Scientist: The target is a PilT protein domain protein from Sphingobacteriaceae.

Its sequence: MDSKVFLDANFLLDFLLKRKGYDIAFQLLSLAQKRKIKAFTNPSIIQTISFYLQKNFDPTISKVLLLELLKILTIVETDQETILNALNSPIKDIEDAIHYYTVLKHQLDYLITNDIDFLKLDSSLISIKTPTDFLKLFQD

The starting nanobody, numbered sequentially along the chain: EVQLVESGGGLVQAGGSLGLSCSASGLILAASDTGWYRQAPGKQREFVARITRFGEIDYADTVKGRFTISRDNAKNTVYLQMNSLKPEDTAVYYCSSGIFFSSEYWGQGTLVTVSS

Modelled complex:
Amino acid sequence: MDSKVFLDANFLLDFLLKRKGYDIAFQLLSLAQKRKIKAFTNPSIIQTISFYLQKNFDPTISKVLLLELLKILTIVETDQETILNALNSPIKDIEDAIHYYTVLKHQLDYLITNDIDFLKLDSSLISIKTPTDFLKLFQD
Amino acid sequence: EVQLVESGGGLVQAGGSLGLSCSASGLILAASDTGWYRQAPGKQREFVARITRFGEIDYADTVKGRFTISRDNAKNTVYLQMNSLKPEDTAVYYCSSGIFFSSEYWGQGTLVTVSS
Repeated sequence: MDSKVFLDANFLLDFLLKRKGYDIAFQLLSLAQKRKIKAFTNPSIIQTISFYLQKNFDPTISKVLLLELLKILTIVETDQETILNALNSPIKDIEDAIHYYTVLKHQLDYLITNDIDFLKLDSSLISIKTPTDFLKLFQD
Repeated sequence: EVQLVESGGGLVQAGGSLGLSCSASGLILAASDTGWYRQAPGKQREFVARITRFGEIDYADTVKGRFTISRDNAKNTVYLQMNSLKPEDTAVYYCSSGIFFSSEYWGQGTLVTVSS
């Protein structure tokens, strides 16, 4: 069974904009392209990365990059119940809470982030890893 | 359908210059990483030059200072200007391009022959 992995905006921007962390992001997304993992994101993350892409590229190029990315990623949706669960949780950052509960709702295995506060939420319910630490677990 | 078409190959004397073009259809080169590779008879295909969608450029050591890669986004075309040509530059030159995973598409090649 292939690991189901949720990818946040900063991870995807490292890849799309060739920022610091590009090499690691490339390795992880290569696994997704080769169908060795199943990679997921959500519509709000697409909106976020679209905003930053358009600071670097015109809308035509930005659309091409997003369409190509979606050949590798699958969108999972967040319903009202999931948002209500996130808002009632003790997680302070609302965006992180919504992503956390989206991952739970869709029974994904991993959430990948470099956000230090989000990494503290690592637990037996959801494995939250940096891209580097995830790749170490996969490389065996 | 993606097509990459190289042109500009030919016969040139050592020390001369030649310009190659790679025109694309079905792929926007401004969104792509595009490169030139070459293959001499009986040898492995080798990297020559690459330009990324950000305009970052990389060259093989054997051509640095002699070759220049560039891109014209309006014409959807990538160029390789080859100066100070040597007989060892004789090869079929291939254009290759891809958006995220480079070398996804290849042209048919254009022959460059450098006579001594």

Colleague: All structures and outcomes here are computed predictions, not laboratory measurements.

Scientist: The first step puts arginine in place of the binder's Phe54, a CDR2 residue lying against the target's Leu17, Lys18 and Phe57. What happens?

Colleague: The variant is predicted to bind worse than the start, with no reliable pose. Removing a ring and adding positive charge near the target's Lys18 probably both hurt.

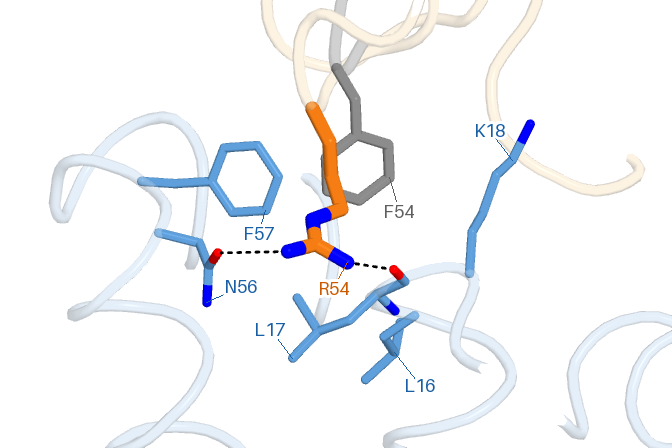
Arginine (orange) in place of Phe54 (gray), with target residues in blue, including Leu17, Lys18 and Phe57. In every panel, a dashed line is a polar contact in that particular model; the text goes by what most predictions agree on, which may be fewer bonds.

Scientist: What about phenylalanine in place of Ala30, in CDR1, which grazes the target's Ile61?

Colleague: That is predicted to destabilize the complex, and the binder's placement becomes uncertain. There may be too little room for a ring.

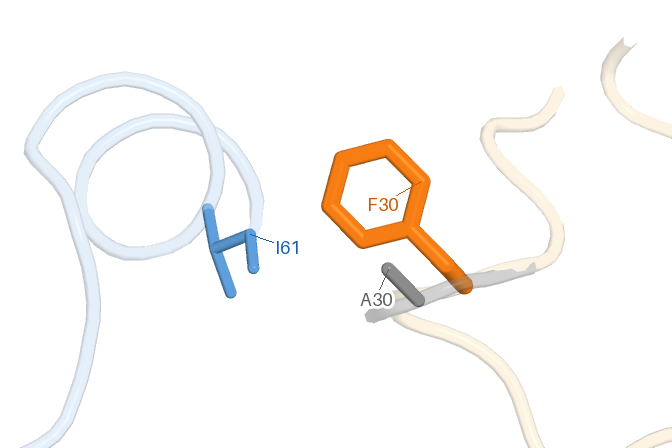
Phenylalanine in place of Ala30, with the target's Ile61.

Scientist: In CDR3, Phe101 rests against the target's Phe26, Leu29, Ser30, Gln33 and Ile72. And with aspartate in its place?

Colleague: It is predicted to bind worse, and no convincing pose emerges. Burying a carboxylate against this largely hydrophobic helical surface is likely costly.

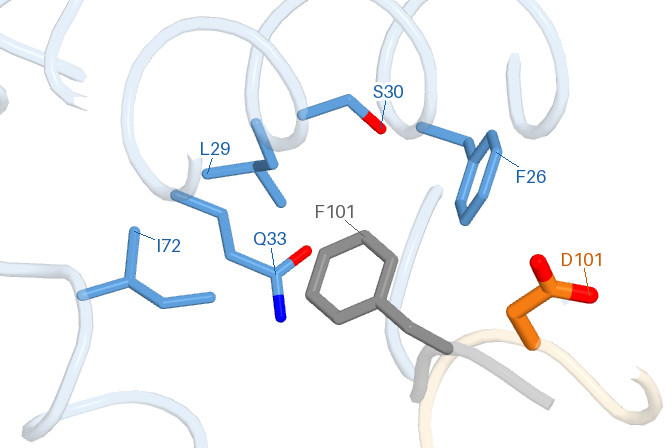
Aspartate in place of Phe101, with the target's Phe26, Leu29 and Ile72.

Scientist: Next come tyrosine in place of that same Phe101 and valine in place of Phe100, which touches the target's Phe15, Leu16, Leu65, Glu68 and Leu69.

Colleague: Together they are predicted to destabilize the complex, leaving its geometry unclear. Valine may fill too little space, or tyrosine's hydroxyl may resist burial.

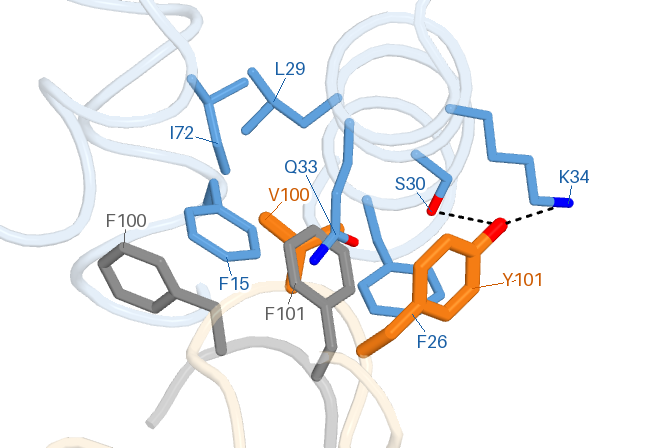
Valine and tyrosine in place of Phe100 and Phe101, with the target's Phe15, Phe26 and Ile72.

Scientist: How about proline in place of Thr52, which brushes the target's Lys18, and tyrosine in place of Glu104, near the target's similarly charged Glu68?

Colleague: Predicted binding is about the same, so the start remains the current lead. Pro52 still brushes that lysine, Tyr104 makes no lasting contact, and some contacts shift elsewhere. Removing the charge repulsion brings no evident benefit in this pairing.

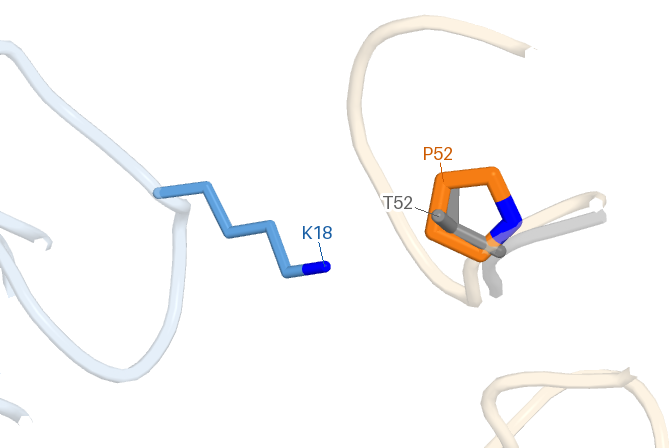
Proline in place of Thr52, with the target's Lys18.

Scientist: Now glycine in place of Ala30, beside the target's Ile61, and leucine in place of Arg53. On the target, that arginine hydrogen-bonds to the Leu16 backbone, touches Phe57 and sits near Lys18.

Colleague: This pair is predicted to bind better and becomes the current lead. Gly30 still skims the target's Ile61, while Leu53 nestles against its Phe57 and Leu65. Trading repulsion from the lysine for hydrophobic contact plausibly outweighs the lost hydrogen bond, though glycine could also contribute.

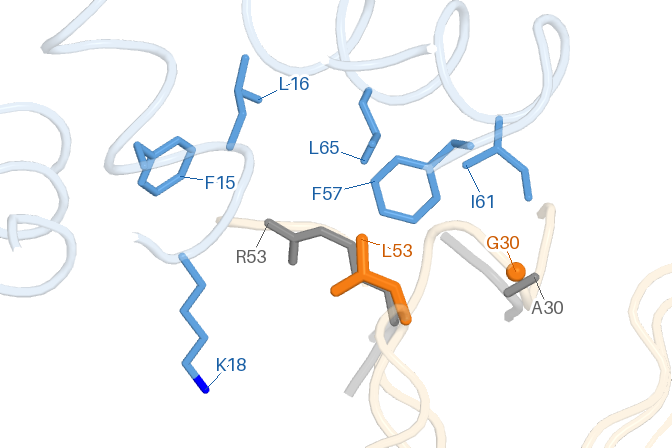
Leucine in place of Arg53 and glycine in place of Ala30, with the target's Lys18, Phe57, Ile61 and Leu65.

Scientist: What of leucine in place of Ala31, which touches the target's Val64, with isoleucine in place of Phe54, now against the target's Leu17 and Phe57?

Colleague: They are predicted to destabilize the complex greatly, and the pose is unreliable. Leucine may crowd the helix, or isoleucine may substitute poorly for a flat ring.

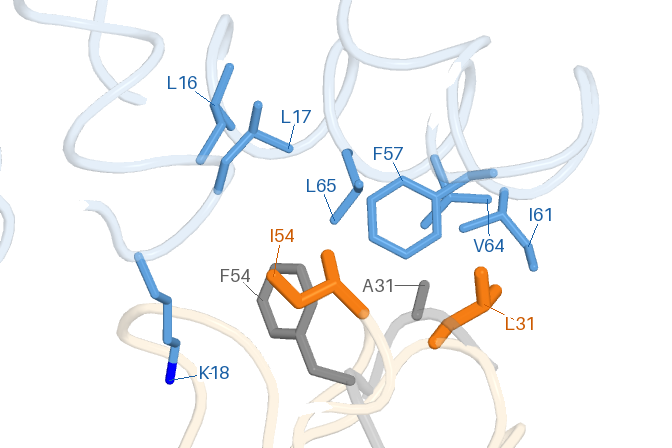
Isoleucine in place of Phe54 and leucine in place of Ala31, with the target's Leu17, Phe57 and Val64.

Scientist: And tryptophan in place of Phe54, alone, starting from those same contacts?

Colleague: That is predicted to bind far better, making it the current lead. Trp54 hydrogen-bonds to the target's Leu16 backbone and spreads across its Leu16, Leu17, Lys18 and Tyr22. The binder's Glu56 also gains contact with that lysine. The indole probably suits this site by offering both a broad surface and an NH donor.

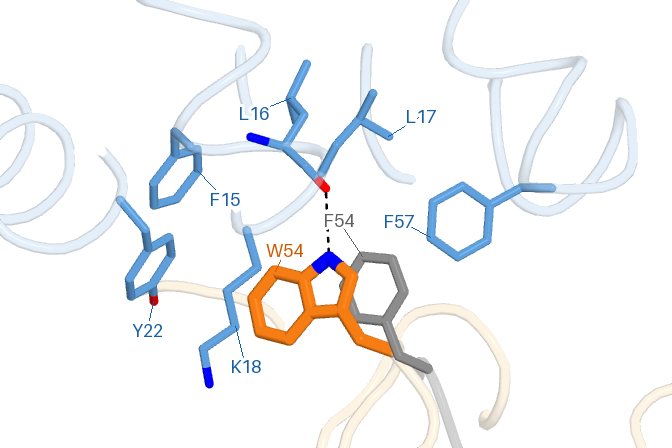
Tryptophan in place of Phe54, with the target's Leu16, Leu17, Lys18 and Tyr22.

Scientist: Phe100 now touches the target's Phe15, Leu16, Leu65 and Glu68. What does isoleucine do in its place?

Colleague: Predicted stability hardly moves, and the current lead keeps phenylalanine. Ile100 meets the target's Phe15 and Phe26, suggesting that another sizeable hydrophobic residue can find alternative packing.

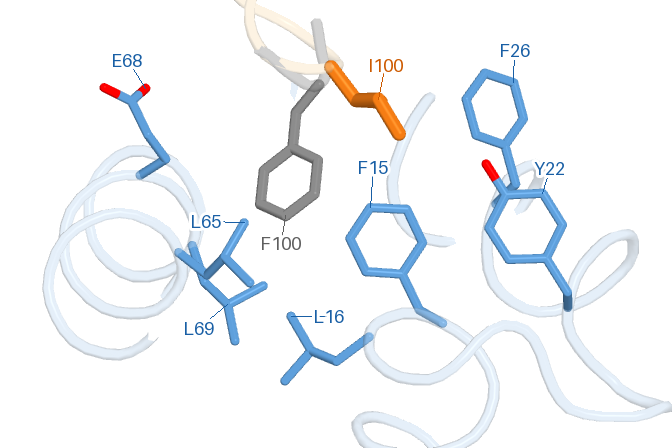
Isoleucine in place of Phe100, with the target's Phe15, Phe26 and Leu65.

Scientist: Then methionine in place of that Phe100, plus phenylalanine in place of Ala31, which lies against the target's Val64 and Leu65?

Colleague: The variant is predicted to bind far worse and cannot be placed with confidence. Since position 100 tolerates isoleucine, crowding at 31 seems the likelier cause, but neither mutation is isolated.

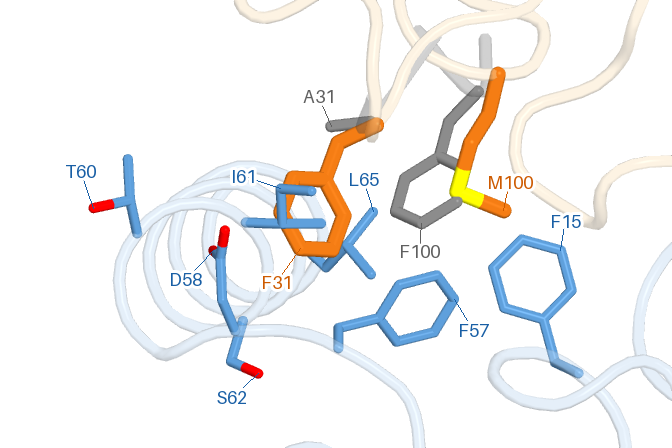
Methionine in place of Phe100 and phenylalanine in place of Ala31, laid onto the earlier design's pose, with the target's Phe15, Ile61 and Leu65.

Scientist: Next is leucine in place of Gly30, which skims the target's Phe57 and Ile61, with tryptophan in place of Phe101, which contacts the target's Phe15, Phe26, Leu29, Ser30, Gln33 and Ile72.

Colleague: These are predicted to destabilize the complex severely. Yet Trp101 keeps those neighbors and adds a hydrogen bond to the target's Ser30, and Leu30 presses on the target's Ile61. Meanwhile the binder's Ile28 and Ala31 lose the target's Val64 and Leu65, respectively. Leucine may displace CDR1, though the contacts don't fully explain so large a loss.

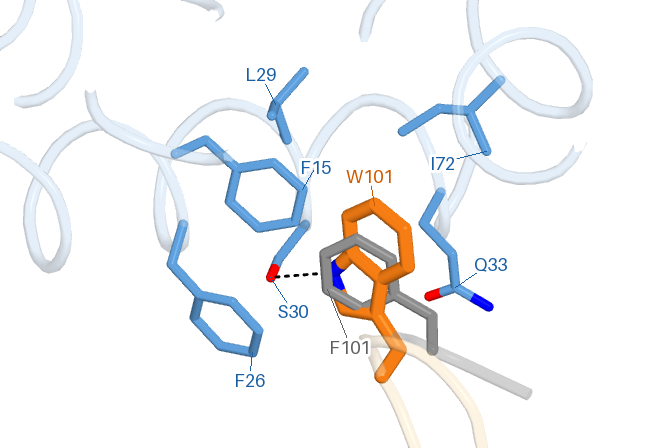
Tryptophan in place of Phe101, with the target's Phe26, Ser30 and Ile72.

Scientist: What about histidine in place of Trp54, which covers the target's Leu16, Leu17, Lys18 and Tyr22?

Colleague: It is predicted to bind worse. His54 retains the backbone hydrogen bond but loses packing against the target's Leu16 and Tyr22, so the larger ring surface apparently matters.

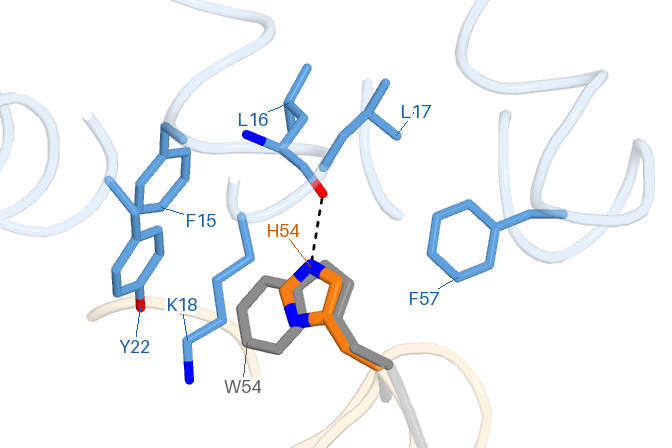
Histidine in place of Trp54, with the target's Leu16, Leu17, Lys18 and Tyr22.

Scientist: And valine in place of Ile28, which touches the target's Val64, with glutamine in place of Gly98, which has no persistent target contact?

Colleague: They are predicted to stabilize the complex, and both join the current lead. Val28 touches the same valine and Gln98 finds no steady partner, so the contacts leave this gain unexplained.

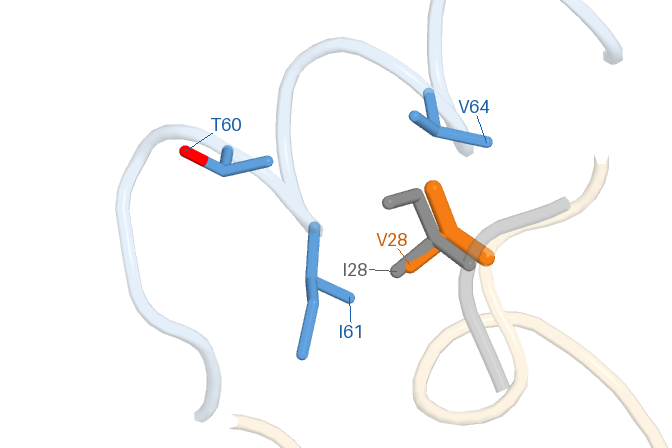
Valine in place of Ile28, with the target's Thr60, Ile61 and Val64.

Scientist: The binder's Ile57 and Asp58 make no lasting contact with the target. What if threonine takes the place of each?

Colleague: Expected binding is essentially unchanged, and neither is kept. Both threonines stay out of the interface, which probably explains it.

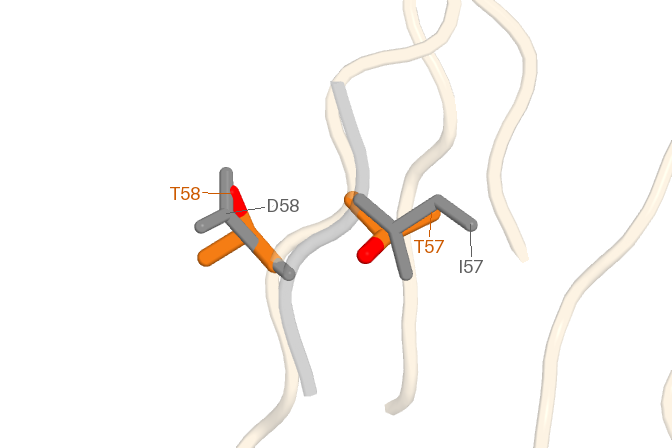
Threonines in place of Ile57 and Asp58, with no target residue close enough to draw.

Scientist: How about threonine in place of Ile57 with asparagine in place of Asp33? That aspartate forms a salt bridge with the target's Lys18 in the starting design, but has no steady contact in the current lead.

Colleague: Predicted binding stays level, so the current lead stands. Neither new residue engages the target, and the charge at 33 seems dispensable by now.

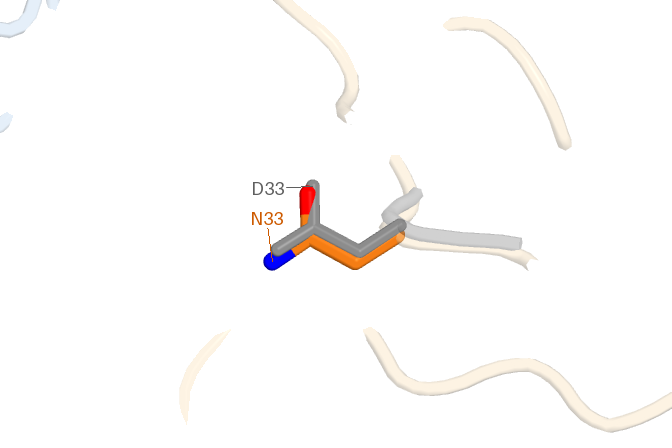
Asparagine in place of Asp33, with no target residue within drawing range.

Scientist: And threonine in place of Ile57 with alanine in place of Ser32, which also lacks a regular target partner?

Colleague: The complex is predicted to be about as stable, and neither mutation carries forward. Both positions remain uninvolved, presumably making them tolerant.

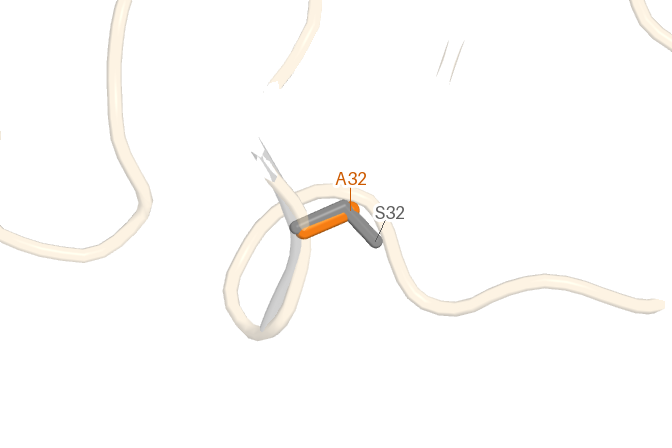
Alanine in place of Ser32, with no target residue near enough to show.

Scientist: What about alanine in place of Gly30, which grazes the target's Ile61, and phenylalanine in place of Trp54, which hydrogen-bonds to the target's Leu16 and reaches its Tyr22?

Colleague: This double reversion is predicted to bind far worse. Ala30 leans on that isoleucine, while Phe54 gains the target's Phe57 but loses the hydrogen bond and the tyrosine. The earlier single mutation at 54 suggests that losing tryptophan accounts for much of the drop.

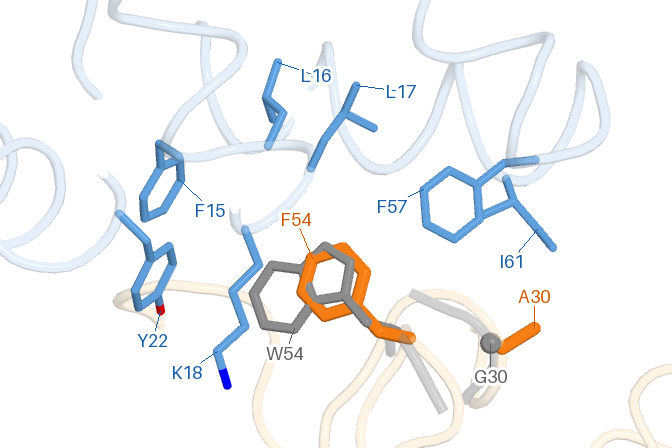
Phenylalanine in place of Trp54 and alanine in place of Gly30, with the target's Leu16, Tyr22, Phe57 and Ile61.

Scientist: Which design comes out best overall?

Colleague: The one carrying Val28, Gly30, Leu53, Trp54 and Gln98. It is predicted to bind far better than the start, with a confidently modelled interface.

Its sequence: EVQLVESGGGLVQAGGSLGLSCSASGLVLGASDTGWYRQAPGKQREFVARITLWGEIDYADTVKGRFTISRDNAKNTVYLQMNSLKPEDTAVYYCSSQIFFSSEYWGQGTLVTVSS

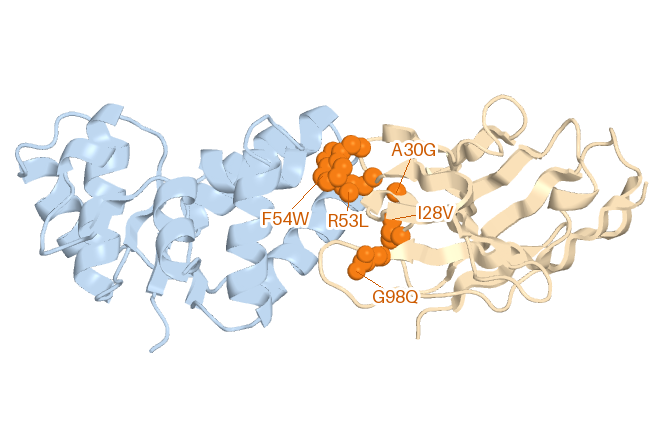
The final complex, with the target pale blue, the binder pale orange and side chains differing from the start as orange spheres.

Scientist: So what does this target want from a binder?

Colleague: The predictions favor hydrophobic anchors in CDR2 and CDR3. The clearest preference is tryptophan at 54, reaching the target's Tyr22 while hydrogen-bonding to its Leu16 backbone. Beside it, Leu53 covers the target's Phe57 and Leu65, and Glu56 forms a salt bridge with the target's Lys18. Position 100 accepts phenylalanine or isoleucine against the target's Phe15, and 101 does best as phenylalanine among the target's Phe26, Leu29 and Ile72.

They also favor small residues at 30 and 31, facing the target's Ile61 and Val64, although most of that evidence comes from paired mutations. They argue against bulk there, positive charge or a smaller ring at 54, and negative charge at 101.